# A nanobody against a helical surface of a Nitrososphaera protein

## The starting design

The starting design was a nanobody (VHH) modelled against a largely helical face of the Nitrosopumilus output domain-containing protein from Nitrososphaera. The structures and binding effects described here, however credible, were computed and not measured.

Target sequence: MKEIMNAVTDTFSIFGPNTSKVLMFHLENQFGLKPEDIPDKPEHFHAILQQLFGNYASSLELAICKQVRSSNPSHNSEFVRFLEHHALQEVKAA

Starting nanobody: QVQLVESGGRLVQTGGSLRLSCAASGDTSGIIIMGWFRQAPGKEREFVAAIILKSGVPYYADSVAGRFTISRDNAKNTVALQMNSLKPEDTAIYYCAAVRLDDDYELYEYWGQGTQVTVSS

This is the structural model for those sequences.
């Protein structure tokens, strides 16, 4: 769970820590997804990223998953399995 | 490989308005976010505003919320920052920035050279 939150936070902090905080605030207040619930609700997280990023959502999810596995190569959570499965199918279909 | 060019920085009086523009060129496929940062002399560079290009959803630093508006023109690969109710503390070099997602699912950041905004009292 900590690896997942670190990867999400780091991915969205490319513009600095304030961008990640603004996104996390928006996830909770606009979409009802608390940051601490992201690891347990990959379906909801995916749906939000799709709404925000459109056709880039799947590639962005793969970037997040790549970072989780880079931090812990043995990582095998439902979060990563769900996002990789969904994202790879969408990238290949495009 | 992405080049960002800002324009529109100048001297304005307190309470005035100013519009900055940034155009992206080069390999612009995969740019997912564009935005603005600023740096005043002797201070760290700070976030101002960003916009998710696909959805048009904007994000603002607390210090500029309600006064600044970021917008995009995806057909021209440009973003603009409308700055209203300017204050002397808004004086800074304003940098355009972009985040690009490549085919290997890596994120890269690109920066413009900056445009000077000076708000006189």
């Amino acid at each position: 769970m900590k690896e997942i939150m670190n990867a999400v936070t780091d991915t969205f902090s490319i513009f600095g820590p304030n961008t990640s905080k603004v996104l996390m605030f928006h996830l909770e207040n606009q979409f009802g997804l608390k940051p601490e619930d992201i690891p347990d609700k990959p379906e909801h997280f995916h749906a939000i990223l799709q709404q925000l990023f459109g056709n880039y959502a799947s590639s962005l999810e793969l970037a997040i998953c790549k970072q989780v596995r880079s931090s812990n190569p043995s990582h095998n959570s439902e979060f990563v399995r769900f996002l990789e499965h969904h994202a790879l199918q969408e990238v290949k279909a495009a | 490989q992405v080049q960002l060019v800002e324009s529109g920085g100048r001297l304005v009086q307190t309470g005035g308005s100013l519009r900055l523009s940034c155009a992206a060129s080069g390999d612009t496929s995969g740019i997912i976010i564009m935005g603005w940062f600023r740096q005043a002399p002797g201070k760290e560079r700070e976030f101002v505003a960003a916009i998710i290009l696909k959805s048009g959803v904007p994000y603002y630093a607390d210090s500029v919320a309600g006064r600044f508006t970021i917008s995009r023109d995806n057909a021209k690969n440009t973003v603009a920052l409308q700055m209203n109710s300017l204050k002397p503390e808004d004086t800074a070099i304003y940098y355009c920035a972009a985040v690009r997602l490549d085919d290997d699912y890596e994120l890269y950041e690109y920066w413009g050279q900056g445009t000077q905004v000076t708000v006189s009292s």

Residues are numbered sequentially along each chain, without an antibody numbering scheme.

The nanobody gathered Ile33, Phe37, Ala50, Ala97 and Val99 around Phe15, in a loop of the target. Its CDR1 lay against target Phe53 and Tyr56, while CDR2 covered target Leu52 and Phe53, with binder Ser55 hydrogen-bonding to the Leu52 backbone. In CDR3, Leu101 and Tyr105 rested on the target helix bearing Ser59 to Ala63, and Glu106 formed a salt bridge with target Lys66.

Each design was compared with the parent sequence, meaning the best one found up to that point.

## Design 1: p.Ile52His/p.Leu101Ile

Combining p.Ile52His in CDR2 with p.Leu101Ile in CDR3 decreased predicted affinity sharply. In the parent, Ile52 had lain against target Leu52 and Phe53, and Leu101 against target Ser59 and Leu60. The mutant could not be placed reliably on the target, so its contacts were unknown. A polar imidazole may have suited the hydrophobic patch poorly, but this design did not separate the mutations.

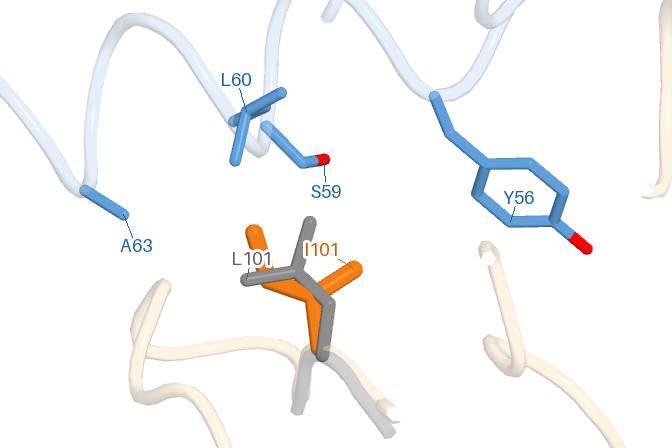
The p.Leu101Ile mutation, with the old side chain in gray, the new one in orange, and target Tyr56, Ser59, Leu60 and Ala63 in blue. Here and below, any dashes link polar atoms that lie close in one sampled model; some don't hold up in repeat predictions, and the text doesn't count them.

## Design 2: p.Pro58Ala

Predicted affinity increased with p.Pro58Ala in CDR2, and this design became the parent sequence. Neither proline nor alanine made a persistent contact with the target, so the contacts did not explain the gain. Removing the proline ring frees the backbone, and an indirect effect on neighbouring binder residues was one possibility.

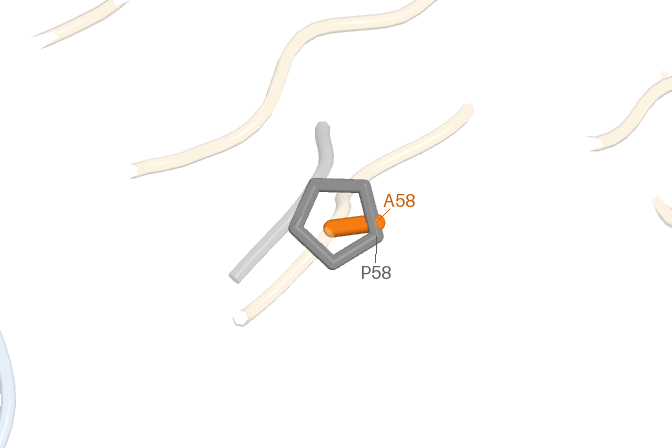
The p.Pro58Ala site, with no target residue near enough to be drawn.

## Design 3: p.Val99Leu/p.Leu107Gly

The CDR3 pair p.Val99Leu/p.Leu107Gly caused a large decrease in predicted affinity and was discarded. Leu99 kept the valine's contacts with target Ile14 and Phe15. Gly107 only grazed target Ile14, whereas the leucine had reached target Thr11 and Leu60. Binder Ile52 and Val57 also lost contact with target Leu52, although Phe47 and Ala50 picked up contacts elsewhere. Glycine may have left a gap and loosened the loop, or the larger residue at 99 may have shifted the fit.

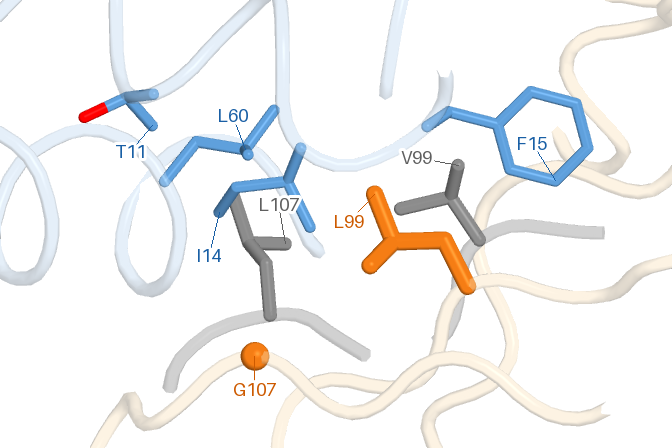
The p.Val99Leu/p.Leu107Gly mutations beside target Thr11, Ile14, Phe15 and Leu60.

## Design 4: p.Leu101Ser

With p.Leu101Ser alone, predicted affinity decreased steeply, and the parent was retained. Serine hydrogen-bonded to target Ser59 and touched target Tyr56, but gave up the leucine's packing against target Ser59 and Leu60. Binder Phe47 and Tyr105 gained contacts, while hydrogen bonds from binder Lys54, Ser55 and Asp104 were lost. The likely lesson was that a small polar group, even with a hydrogen-bond partner, could not replace nonpolar bulk against this helix.

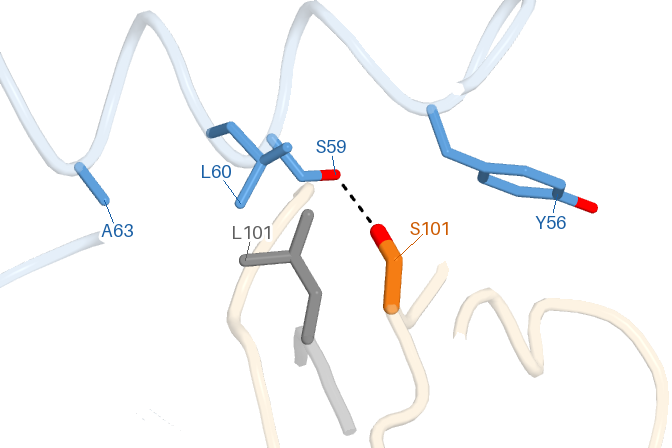
The p.Leu101Ser mutation among target Tyr56, Ser59, Leu60 and Ala63.

## Design 5: p.Lys54Ala

The CDR2 mutation p.Lys54Ala increased predicted affinity and was carried forward alongside Ala58. Lysine had stretched along target Phe53 and Gly54 and hydrogen-bonded to target Asn55, whereas alanine kept only the contact with Phe53. The gain therefore came without any new interaction. Immobilizing and partly desolvating a long, charged side chain may have cost more than its hydrogen bond returned.

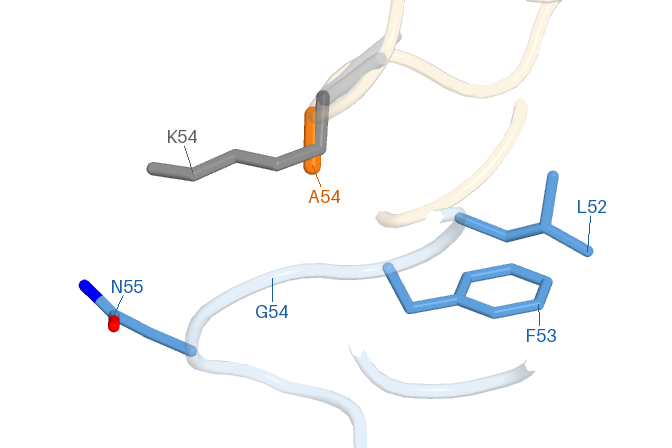
The p.Lys54Ala mutation next to target Leu52, Phe53, Gly54 and Asn55.

## Design 6: p.Ser29Glu

Introducing p.Ser29Glu into CDR1 left predicted affinity essentially unchanged, and the parent stood. Serine and glutamate each made only glancing contact with target Tyr56, which suggested a peripheral position where the added negative charge found no partner.

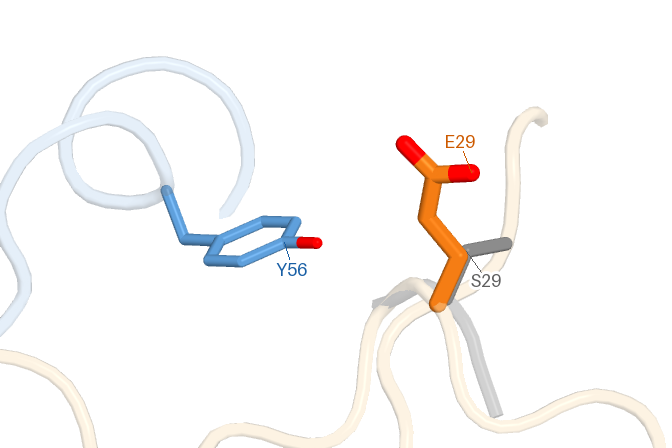
The p.Ser29Glu mutation near target Tyr56.

## Design 7: p.Ala54Ile/p.Ser55Val

The adjacent CDR2 mutations p.Ala54Ile/p.Ser55Val decreased predicted affinity greatly and were not kept. Ile54 touched target Tyr56 as well as Phe53. Val55 still lay against target Leu52, but the serine's hydrogen bonds to that residue's backbone disappeared, as did the contact between binder Val57 and Leu52. Valine has no hydroxyl, and its branching can restrict a turn. Loss of this polar anchor was thus a plausible cause, although crowding by Ile54 could not be excluded.

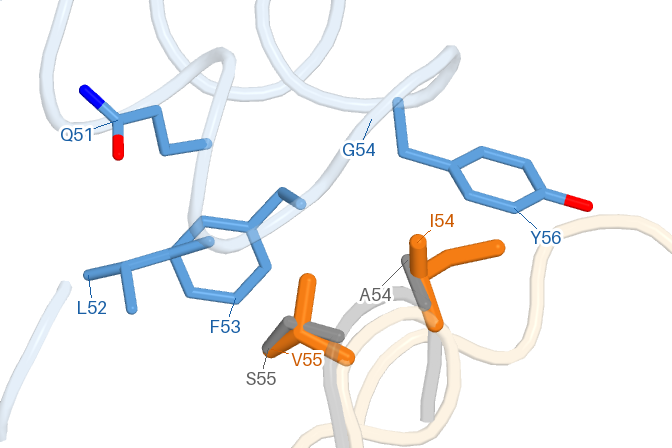
The p.Ala54Ile/p.Ser55Val mutations with target Gln51, Leu52, Phe53, Gly54 and Tyr56.

## Design 8: p.Ala54Val/p.Leu101Ser

For p.Ala54Val/p.Leu101Ser, predicted affinity decreased markedly, leaving the parent in place. Val54 contacted target Leu52 and Phe53, while Ser101 again exchanged packing on the helix for a hydrogen bond to target Ser59. Binder Asp104 lost its backbone hydrogen bond to target Lys66, and binder Leu107 traded target Thr11 for Ile14. Since Ser101 had been damaging alone, it probably sufficed to explain the result, and the effect of Val54 remained unknown.

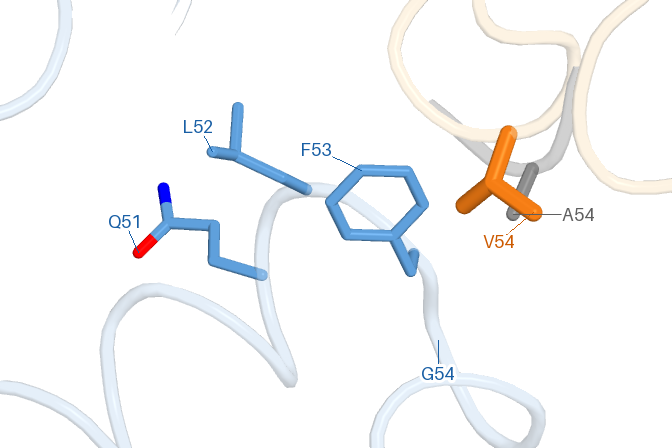
The p.Ala54Val mutation beside target Gln51, Leu52, Phe53 and Gly54.

## Design 9: p.Leu101Ile/p.Glu109Leu

Together, the CDR3 mutations p.Leu101Ile/p.Glu109Leu increased predicted affinity, and both entered the parent sequence. Ile101 preserved the packing against target Ser59 and Leu60. Glu109 had touched target Ile14, and Leu109 reached both Ile14 and Phe15. Replacing a carboxylate with a hydrocarbon beside these nonpolar residues offered a reasonable explanation, though neither mutation was tested alone. The acceptance of Ile101 here also pointed to His52 as the likelier problem in design 1.

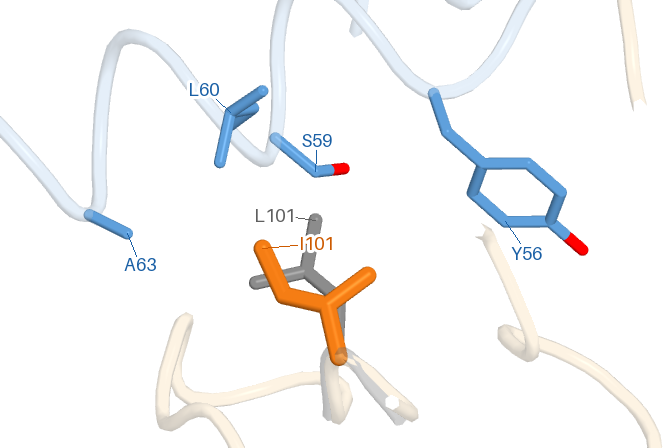
The p.Leu101Ile mutation facing target Tyr56, Ser59, Leu60 and Ala63.

## Design 10: p.Met34Tyr/p.Ser55Gly

Pairing p.Met34Tyr in CDR1 with p.Ser55Gly in CDR2 brought a large decrease in predicted affinity, and neither was retained. Residue 34 only brushed target Phe15, whether as methionine or tyrosine. Gly55 lost the serine's hydrogen bonds and packing with target Leu52, remaining in faint contact with it and with target Gln51. As in design 7, the decrease accompanied removal of the serine, which supported its role as an anchor. The bulky Tyr34 might also have disturbed the nanobody's own core.

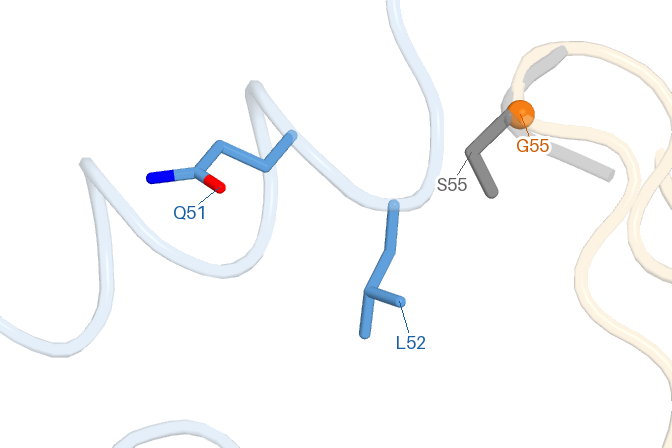
The p.Ser55Gly mutation beside target Gln51 and Leu52.

## Design 11: p.Tyr105Phe

Predicted affinity held steady with p.Tyr105Phe in CDR3, so tyrosine stayed. Phenylalanine kept the contacts with target Ser59, Leu62 and Ala63 and also reached target Val91. The aromatic ring apparently supplied what this site needed, with little contribution from the hydroxyl.

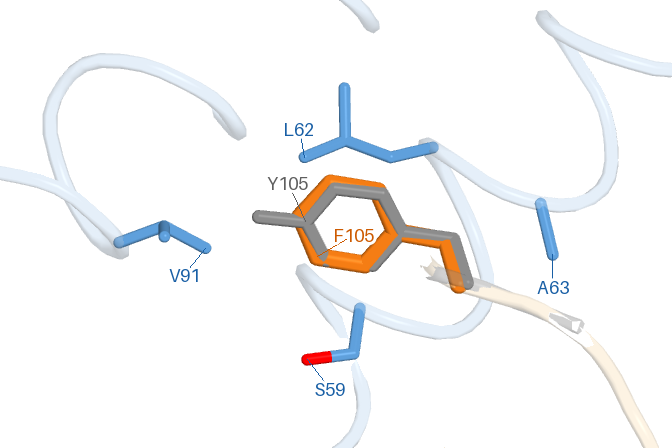
The p.Tyr105Phe mutation against target Ser59, Leu62, Ala63 and Val91.

## Design 12: p.Ser29Arg/p.Ala98Tyr

The combination p.Ser29Arg/p.Ala98Tyr, in CDR1 and CDR3 respectively, made no appreciable difference to predicted affinity and was not adopted. Like the residues they replaced, Arg29 scarcely met target Tyr56 and Tyr98 scarcely met target Phe15. Binder Leu107 gained contact with target Ile14, but the enlarged side chains themselves seemed to add no useful interface.

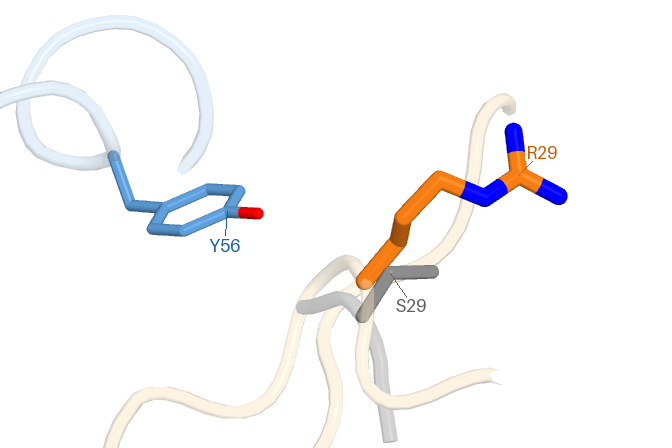
The p.Ser29Arg mutation near target Tyr56.

## Design 13: p.Ala58Pro

The reversion p.Ala58Pro left predicted affinity about the same, and alanine remained in the parent. The restored proline made only marginal contact with target His26. The gain in design 2 was thus not mirrored by a loss here, and the contacts did not show why. Any advantage of alanine may have depended on the surrounding sequence.

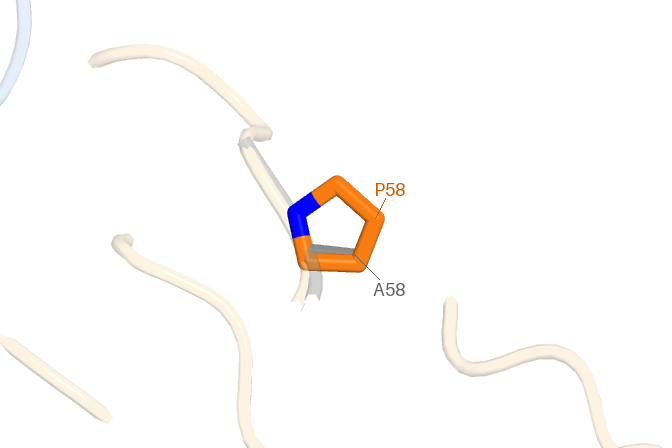
The p.Ala58Pro site, where no target residue lay close enough to be shown.

## Design 14: p.Glu106Asp/p.Tyr108Ser

After p.Glu106Asp/p.Tyr108Ser in CDR3, predicted affinity was comparable to that of the parent, which was kept. Asp106 maintained the salt bridge to target Lys66, and Ser108, like the tyrosine, only skimmed target Ile14. Binder Leu107 lost contact with target Leu60 at no evident net cost. The aromatic ring at 108 appeared dispensable.

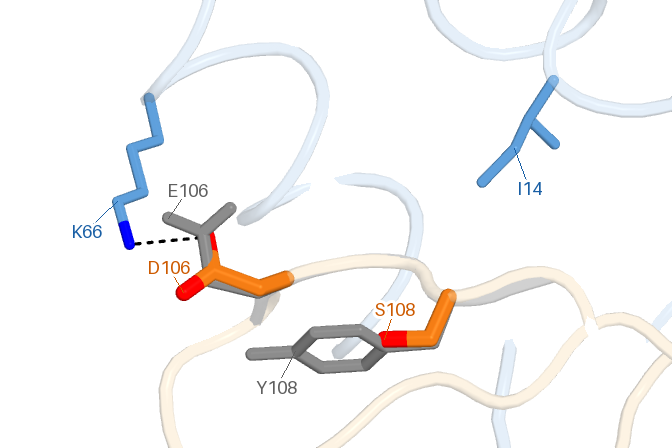
The p.Glu106Asp/p.Tyr108Ser mutations with target Ile14 and Lys66.

## Design 15: p.Glu106Asp

On its own, p.Glu106Asp had little effect on predicted affinity and was not carried forward. The salt bridge with target Lys66 persisted, and binder Leu107 again parted from target Leu60. The flexible lysine could presumably accommodate either length of acidic side chain. Because both residues were charged, the value of the salt bridge itself went untested.

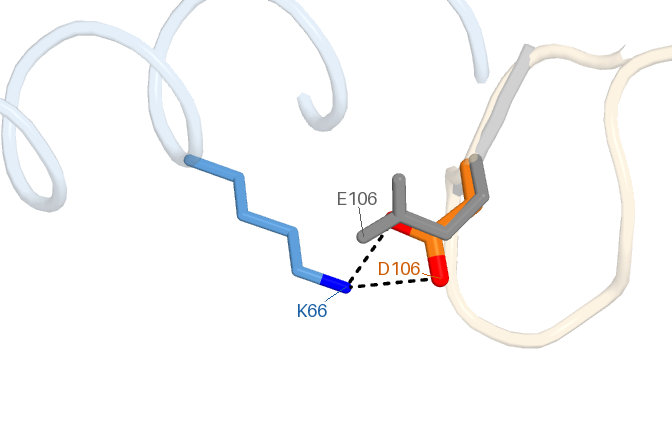
The p.Glu106Asp mutation opposite target Lys66.

## Design 16: p.Tyr108Asn

The CDR3 mutation p.Tyr108Asn was neutral for predicted affinity, and the parent stayed as it was. Asparagine, like tyrosine, sat at the fringe of target Ile14, while neighbouring binder Leu107 gained contact with that residue. This agreed with design 14 in suggesting that side chain 108 contributed little.

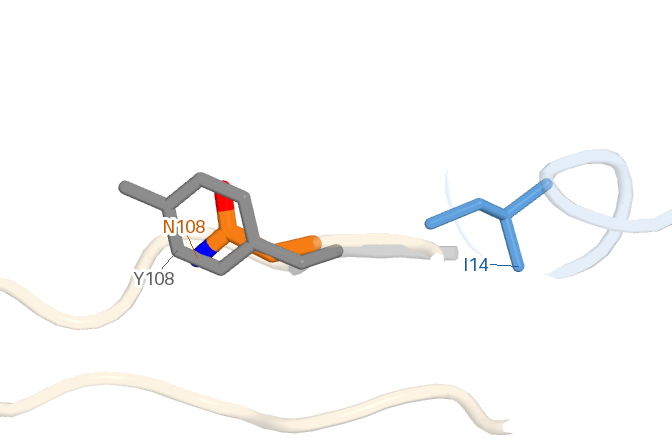
The p.Tyr108Asn mutation near target Ile14.

## Design 17: p.Ser29Lys

With p.Ser29Lys in CDR1, predicted affinity was much as before, and serine was retained. Lysine also made only slight contact with target Tyr56. Acidic and basic replacements had now behaved alike here, as would be expected of an exposed position at the rim.

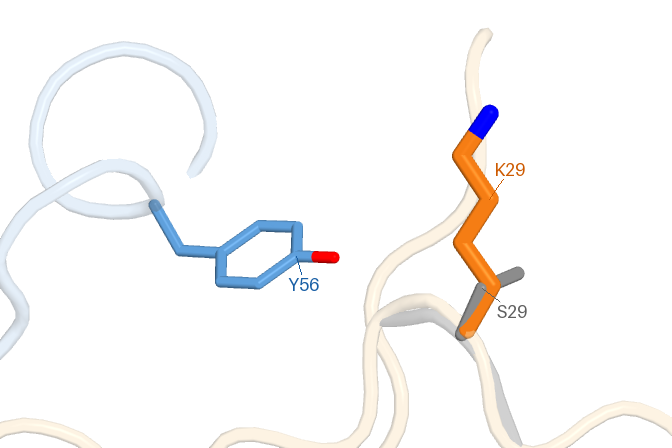
The p.Ser29Lys mutation beside target Tyr56.

## The final design

The best sequence was that of design 9, which carried p.Lys54Ala/p.Pro58Ala/p.Leu101Ile/p.Glu109Leu. Its predicted affinity was greatly increased over the starting design, and its interface was modelled with confidence.

Final nanobody: QVQLVESGGRLVQTGGSLRLSCAASGDTSGIIIMGWFRQAPGKEREFVAAIILASGVAYYADSVAGRFTISRDNAKNTVALQMNSLKPEDTAIYYCAAVRIDDDYELYLYWGQGTQVTVSS

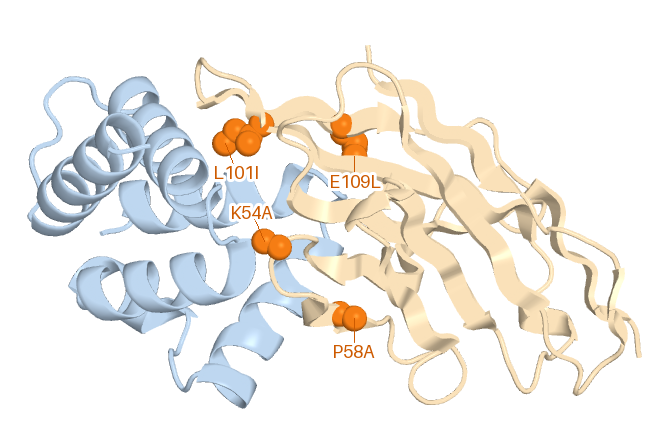
The final complex, with the target in pale blue, the binder in pale orange and the side chains that differ from the start as orange spheres.

## What the target wanted from a binder

The predictions favored nonpolar cover for the target's hydrophobic patches. Binder Ile33, Phe37, Ala50, Ala97, Val99 and Leu109 surrounded target Phe15, with Val99 and Leu109 also covering target Ile14. Binder Ile32, Ile33, Ile52 and Ala54 met target Phe53, and alanine was preferred to lysine at binder position 54. Against the target helix bearing Ser59 and Leu60, the favored binder had leucine or isoleucine at 101, an aromatic ring at 105 and leucine at 107.

The favored designs also kept binder Ser55 hydrogen-bonded to the backbone of target Leu52, and either glutamate or aspartate at 106 paired with target Lys66. Binder positions 29 and 108 tolerated varied side chains without benefit, and the preference for alanine at 58 was inconsistent.

The clearest thing to avoid was serine in place of the aliphatic residue at binder position 101. Histidine at 52, valine or glycine at 55 and glycine at 107 also accompanied large decreases in predicted affinity, although each was seen only alongside another mutation.